Scientist: How can an antibody satisfy a surface that mixes oily side chains with acidic and basic ones? Covering the first releases water, while burying the others without partners is costly. Our target is the flavodoxin-like domain of the sulfite reductase [NADPH] flavoprotein alpha-component from Thiocapsa roseopersicina.

The target sequence is: ITILFGSQTGNAKAVAEQLGARASEQGMDARVISMGDFNPRKLSKEQWVLIVVSTHGEGEPPENAYALHAFIQDQGAGRLEQLPFAVLGLGDSSYEHFCRTAVDFDRRLAELGAQRILPLQCCALDYRSDTERWSSDAL

The starting antibody Fv is: VH: QVQLVQSGAEVKKPGASVKVSCKASGYNFLGYFIEWVRQAPRQGLEWMGEILPSEDYTRLNQKFKDRVTMTRDTSTSTVYMELSSLRSEDTAVYYCARRDSTYAFDYWGQGTLVTVSS VL: DIVMTQTPLSLSVTPGQPASISCRSSQSVVNIFGFRLLYWYLHKPGQPPQLLIYEASNRFSGVPDRFSGSGSGTDFTLKISRVEAEDVGVYYCMQALQEPYTFGGGTKVEIK

Colleague: Structures and outcomes here are computed rather than measured, with binding changes reflecting how a prediction model scores each interface. Numbering runs sequentially along each chain, without an antibody numbering scheme.

Scientist: What happens with heavy-chain Gly31Ser and light-chain Ile32Pro?

Colleague: The variant scores above the starting design and becomes the incumbent. In CDR-L1, proline keeps isoleucine's contact with target Trp48 and adds target Ile117. In CDR-H1, serine only grazes the target, as glycine does. Better nonpolar packing may help, but neither mutation can take the credit alone.

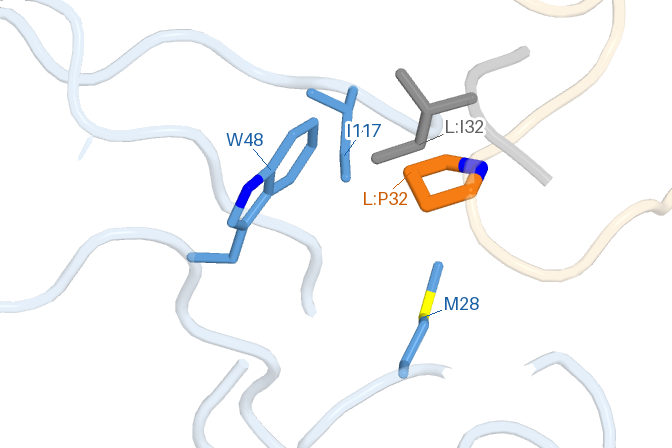
Light-chain Ile32Pro near target Met28, Trp48 and Ile117, with the old side chain gray, the new one orange and the target's residues blue. The close-ups each come from a single predicted structure, whose polar contacts are dashed; the text goes by what most predictions agree on, which may be fewer bonds.

Scientist: How about light-chain Val29Leu and Tyr101Phe?

Colleague: Predicted affinity is about the same, so the incumbent stays. Neither residue at CDR-L1 position 29 steadily touches the target. In CDR-L3, either ring rests against target Pro119, suggesting that the tyrosine hydroxyl adds little.

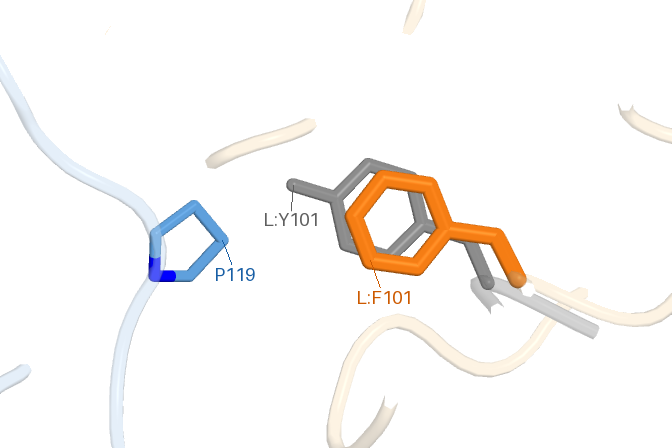
Light-chain Tyr101Phe beside target Pro119.

Scientist: And heavy-chain Tyr103Leu with light-chain Asn31Ser?

Colleague: That is a large predicted gain, and both are carried forward. In CDR-H3, leucine gives up tyrosine's hydrogen bond to the target Pro119 backbone but still nestles against target Pro119 and Gln121. In CDR-L1, serine touches target Leu118 more lightly than asparagine, while light-chain Phe33 gains contact there. Smaller side chains may let the loops settle better, though their separate contributions are unknown.

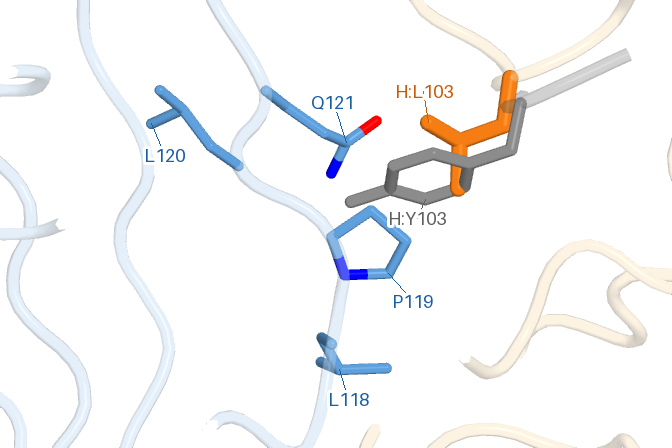
Heavy-chain Tyr103Leu beside target Leu118, Pro119, Leu120 and Gln121.

Scientist: What does heavy-chain Leu103Thr do?

Colleague: The modelled interaction gets much weaker, so leucine stays. Threonine loses the packing against target Pro119 and Gln121, and farther away, heavy-chain Asn28 loses its hydrogen bond to the target Ser93 backbone. A shorter, more polar side chain may seat the loop less securely, at least with these neighbours.

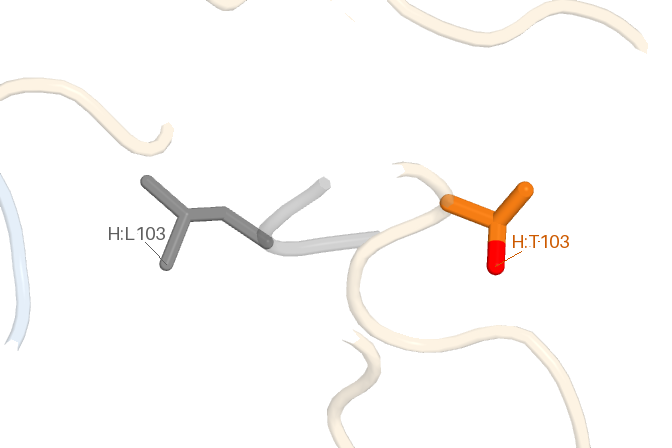
Heavy-chain Leu103Thr, with the old binder laid onto the new pose and no target residue close enough to draw.

Scientist: What about heavy-chain Asn28Ser and Ser101Ala?

Colleague: The variant scores level with the incumbent and is not kept. In CDR-H1, serine lacks asparagine's hydrogen bonds to target Ser93, while CDR-H3 position 101 only brushes the target either way. Those bonds may be dispensable, or offset by a new one between heavy-chain Tyr32 and target Glu132.

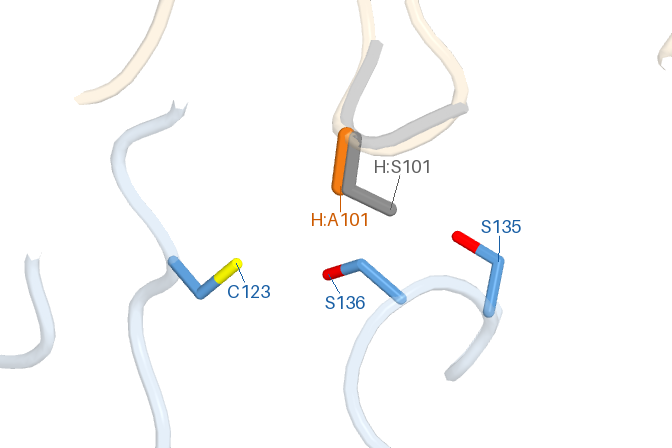
Heavy-chain Ser101Ala near target Cys123, Ser135 and Ser136.

Scientist: Heavy-chain Ser31Gly and light-chain Pro32Ile restore starting residues. What follows?

Colleague: Predicted affinity hardly changes, and the incumbent stays. Glycine loosens the contact with target Phe98. Isoleucine still meets target Trp48, with Met28 replacing Leu118 as its other target partner. The earlier advantage of serine and proline apparently depends on the surrounding sequence.

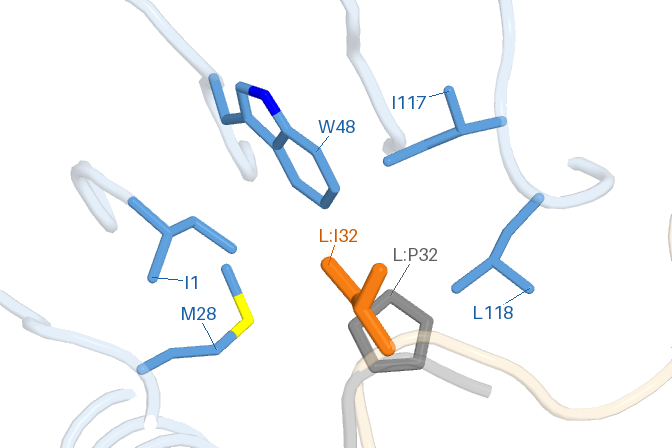
Light-chain Pro32Ile near target Met28, Trp48, Ile117 and Leu118.

Scientist: How do heavy-chain Glu55His and light-chain Ser31Ile fare?

Colleague: The pair is far inferior by the score and is dropped. In the incumbent, the CDR-H2 glutamate forms a salt bridge with target Arg100 and a hydrogen bond with target His97, while the serine skims target Leu118. The variant has no reliable pose, so its contacts are unknown. Losing the negative charge or crowding CDR-L1 could each be responsible.

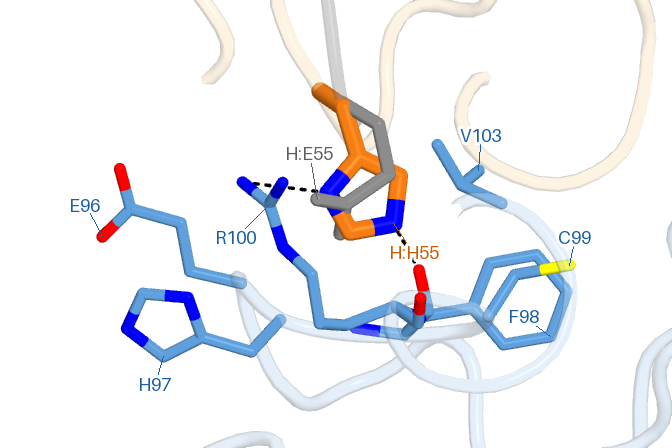
Heavy-chain Glu55His near target His97, Arg100 and Val103.

Scientist: And heavy-chain Ser31Gly with heavy-chain Glu55Asp?

Colleague: The modelled interaction is about as strong, and neither is adopted. Glycine again eases off target Phe98. The shorter aspartate loses glutamate's packing against target Val103 but preserves the bonds to target Arg100 and His97. That suggests the carboxylate matters more than its reach.

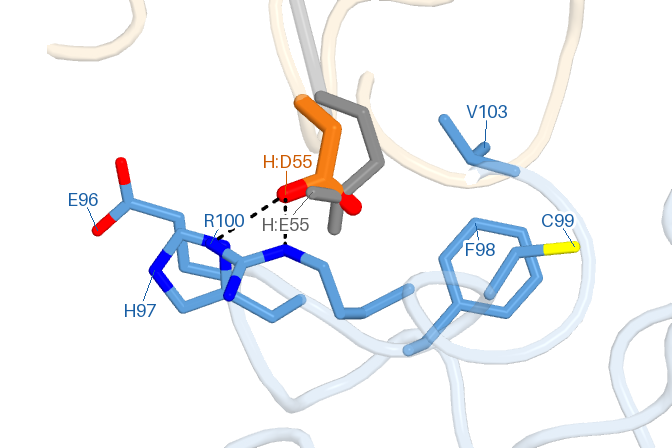
Heavy-chain Glu55Asp near target His97, Arg100 and Val103.

Scientist: What comes of heavy-chain Phe33Ile and light-chain Pro32Trp?

Colleague: A large predicted loss, leaving the incumbent in place. The CDR-H1 phenylalanine lies against target Leu120 in the incumbent, and the proline against target Trp48 and Leu118. The variant cannot be placed with confidence, so removing one ring or adding a bulky one elsewhere are only possible causes.

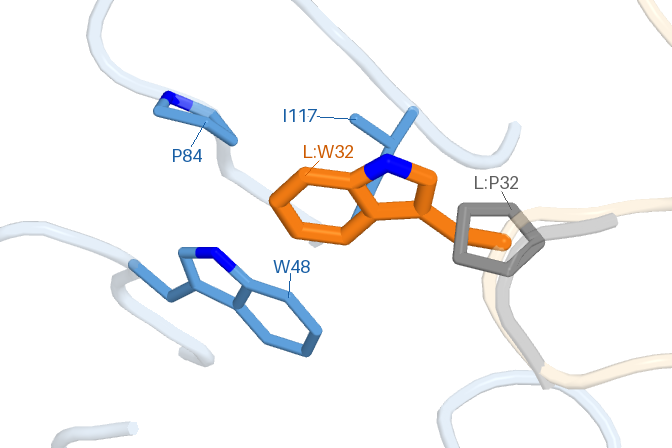
Light-chain Pro32Trp near target Trp48, Pro84 and Ile117, with the old binder laid onto the new pose.

Scientist: What if heavy-chain Leu103Thr comes with light-chain Tyr101Phe?

Colleague: Together they score about even with the incumbent, which stays. Threonine touches target Pro119 and Gln121 only faintly, phenylalanine retains the Pro119 contact, and heavy-chain Arg99 and Ser101 gain hydrogen bonds to target Gln121 and Asp130, respectively. Those may compensate, but the contacts do not explain why removing a light-chain hydroxyl makes threonine tolerable.

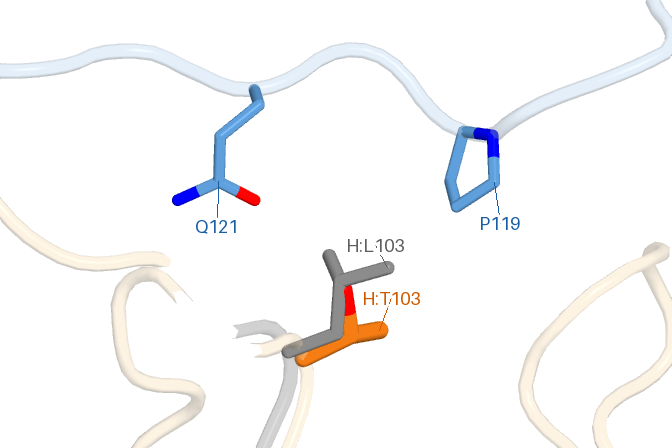
Heavy-chain Leu103Thr beside target Pro119 and Gln121.

Scientist: How does light-chain Leu97Ile compare?

Colleague: It brings no clear predicted gain or loss, so leucine remains. Both isomers sit in CDR-L3 at the fringe of target Ile117, Leu118 and Pro119, where moving a methyl branch probably matters little.

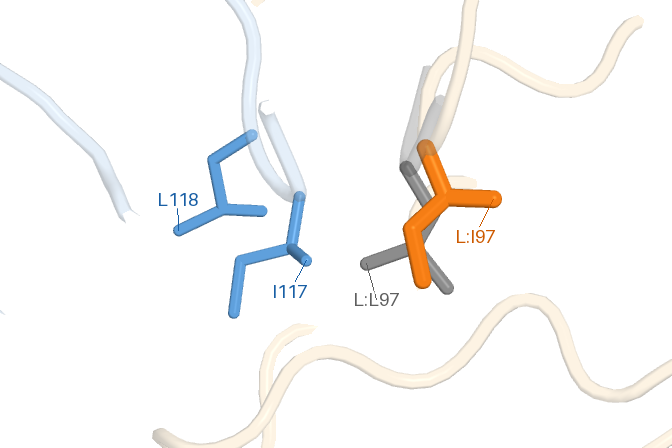
Light-chain Leu97Ile near target Ile117 and Leu118.

Scientist: What about light-chain Phe33Ala and Gly34Asn?

Colleague: Predicted affinity is much lower, and both are discarded. The incumbent's CDR-L1 phenylalanine sits among target Ile1, Leu19, Ala23, Trp48, Leu50 and Leu118, with its backbone hydrogen-bonded to target Arg22. In the variant the pose shifts: alanine meets target Ser136 and Asp137, and asparagine loses glycine's light touch on target Arg22 and Gln26. Emptying a hydrophobic pocket is a plausible cause, though losing glycine's flexibility could contribute.

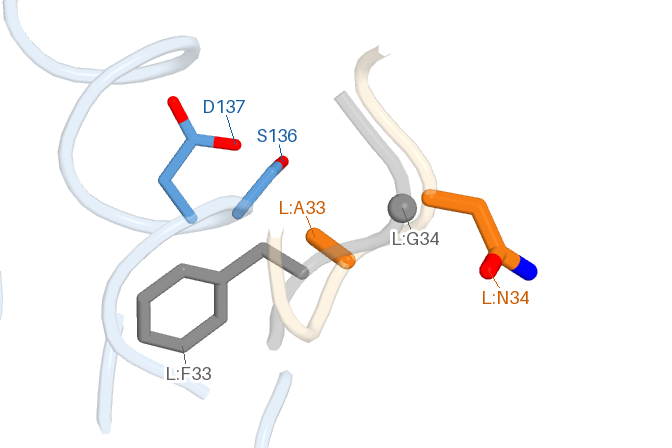
Light-chain Phe33Ala and Gly34Asn near target Ser136 and Asp137, with the old binder laid onto the new pose.

Scientist: And heavy-chain Asn28Ser with light-chain Phe33Leu?

Colleague: This variant scores below the incumbent and is set aside. Leucine keeps the backbone bond to target Arg22, but of the pocket residues it packs against only target Ala23. Serine again forfeits the bonds to target Ser93. Since that mutation is tolerated in another pairing, poorer pocket filling is the likelier explanation.

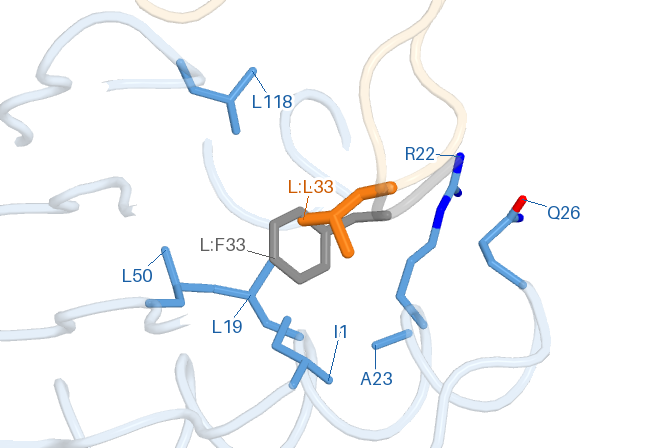
Light-chain Phe33Leu among target Ile1, Leu19, Arg22, Ala23, Leu50 and Leu118.

Scientist: What does light-chain Leu37Ala do?

Colleague: The score is essentially unchanged, and the incumbent stays. This CDR-L1 leucine only grazes target Leu118, and alanine has no steady contact, so the position appears peripheral.

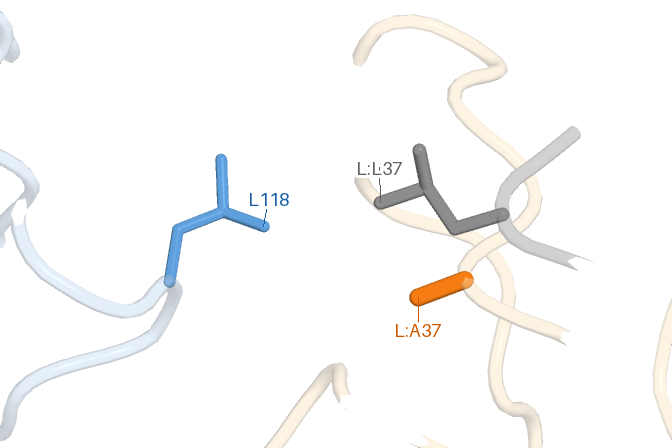
Light-chain Leu37Ala near target Leu118.

Scientist: How about heavy-chain Thr102Lys?

Colleague: It is slightly superior by the score and becomes the incumbent. The CDR-H3 threonine scarcely reaches target Asp137, whereas the longer, positive lysine forms a salt bridge with it. The benefit may be small because pairing charges also costs them some hydration.

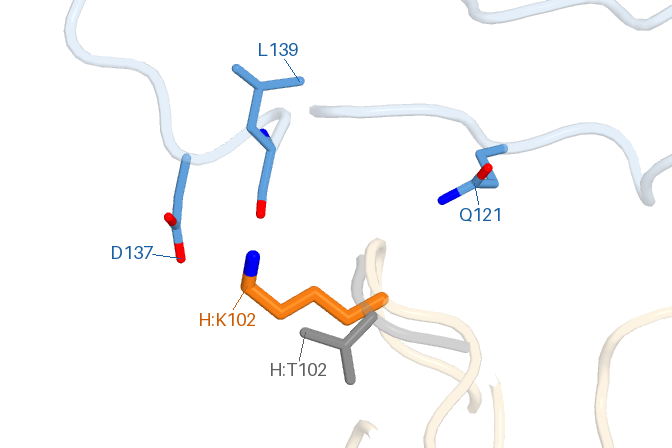
Heavy-chain Thr102Lys near target Gln121, Asp137 and Leu139.

Scientist: Which design is best overall?

Colleague: The one carrying heavy-chain Gly31Ser, Thr102Lys and Tyr103Leu with light-chain Asn31Ser and Ile32Pro. It scores far above the start, and its interface is confidently predicted.

Its sequence is: VH: QVQLVQSGAEVKKPGASVKVSCKASGYNFLSYFIEWVRQAPRQGLEWMGEILPSEDYTRLNQKFKDRVTMTRDTSTSTVYMELSSLRSEDTAVYYCARRDSKLAFDYWGQGTLVTVSS VL: DIVMTQTPLSLSVTPGQPASISCRSSQSVVSPFGFRLLYWYLHKPGQPPQLLIYEASNRFSGVPDRFSGSGSGTDFTLKISRVEAEDVGVYYCMQALQEPYTFGGGTKVEIK

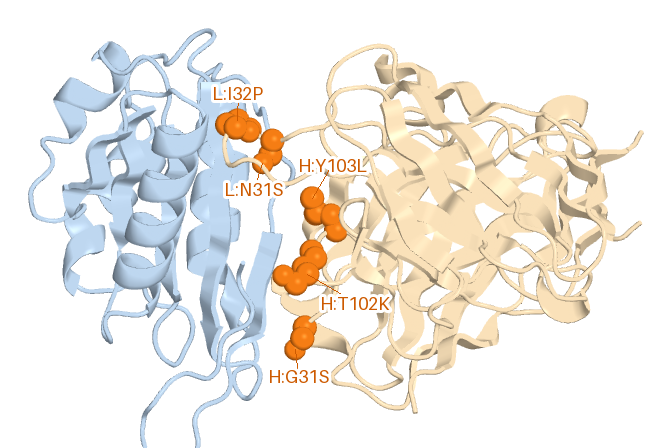
The whole final complex, with the target pale blue, the binder pale orange and side chains that differ from the start as orange spheres.

Scientist: So what does this target want from a binder?

Colleague: The predictions favor hydrophobic packing flanked by matched charges. They prefer phenylalanine at light-chain 33, filling the pocket around target Leu19, Trp48 and Leu50. Against target Pro119 they favor leucine at heavy-chain 103, whose gain comes together with serine at light-chain 31, and accept tyrosine or phenylalanine at light-chain 101. Either acidic residue suits heavy-chain 55, facing target Arg100, and lysine at heavy-chain 102 adds a little opposite target Asp137. Heavy-chain Phe33 and Tyr57 cover target Leu120, though neither contribution is isolated.

The predictions disfavor shrinking light-chain Phe33 or placing threonine at heavy-chain 103 on its own. They also argue against removing the acid at heavy-chain 55 or the ring at heavy-chain 33, and against bulky residues such as isoleucine at light-chain 31 or tryptophan at light-chain 32. Apart from the threonine, each of those cautions rests on paired mutations.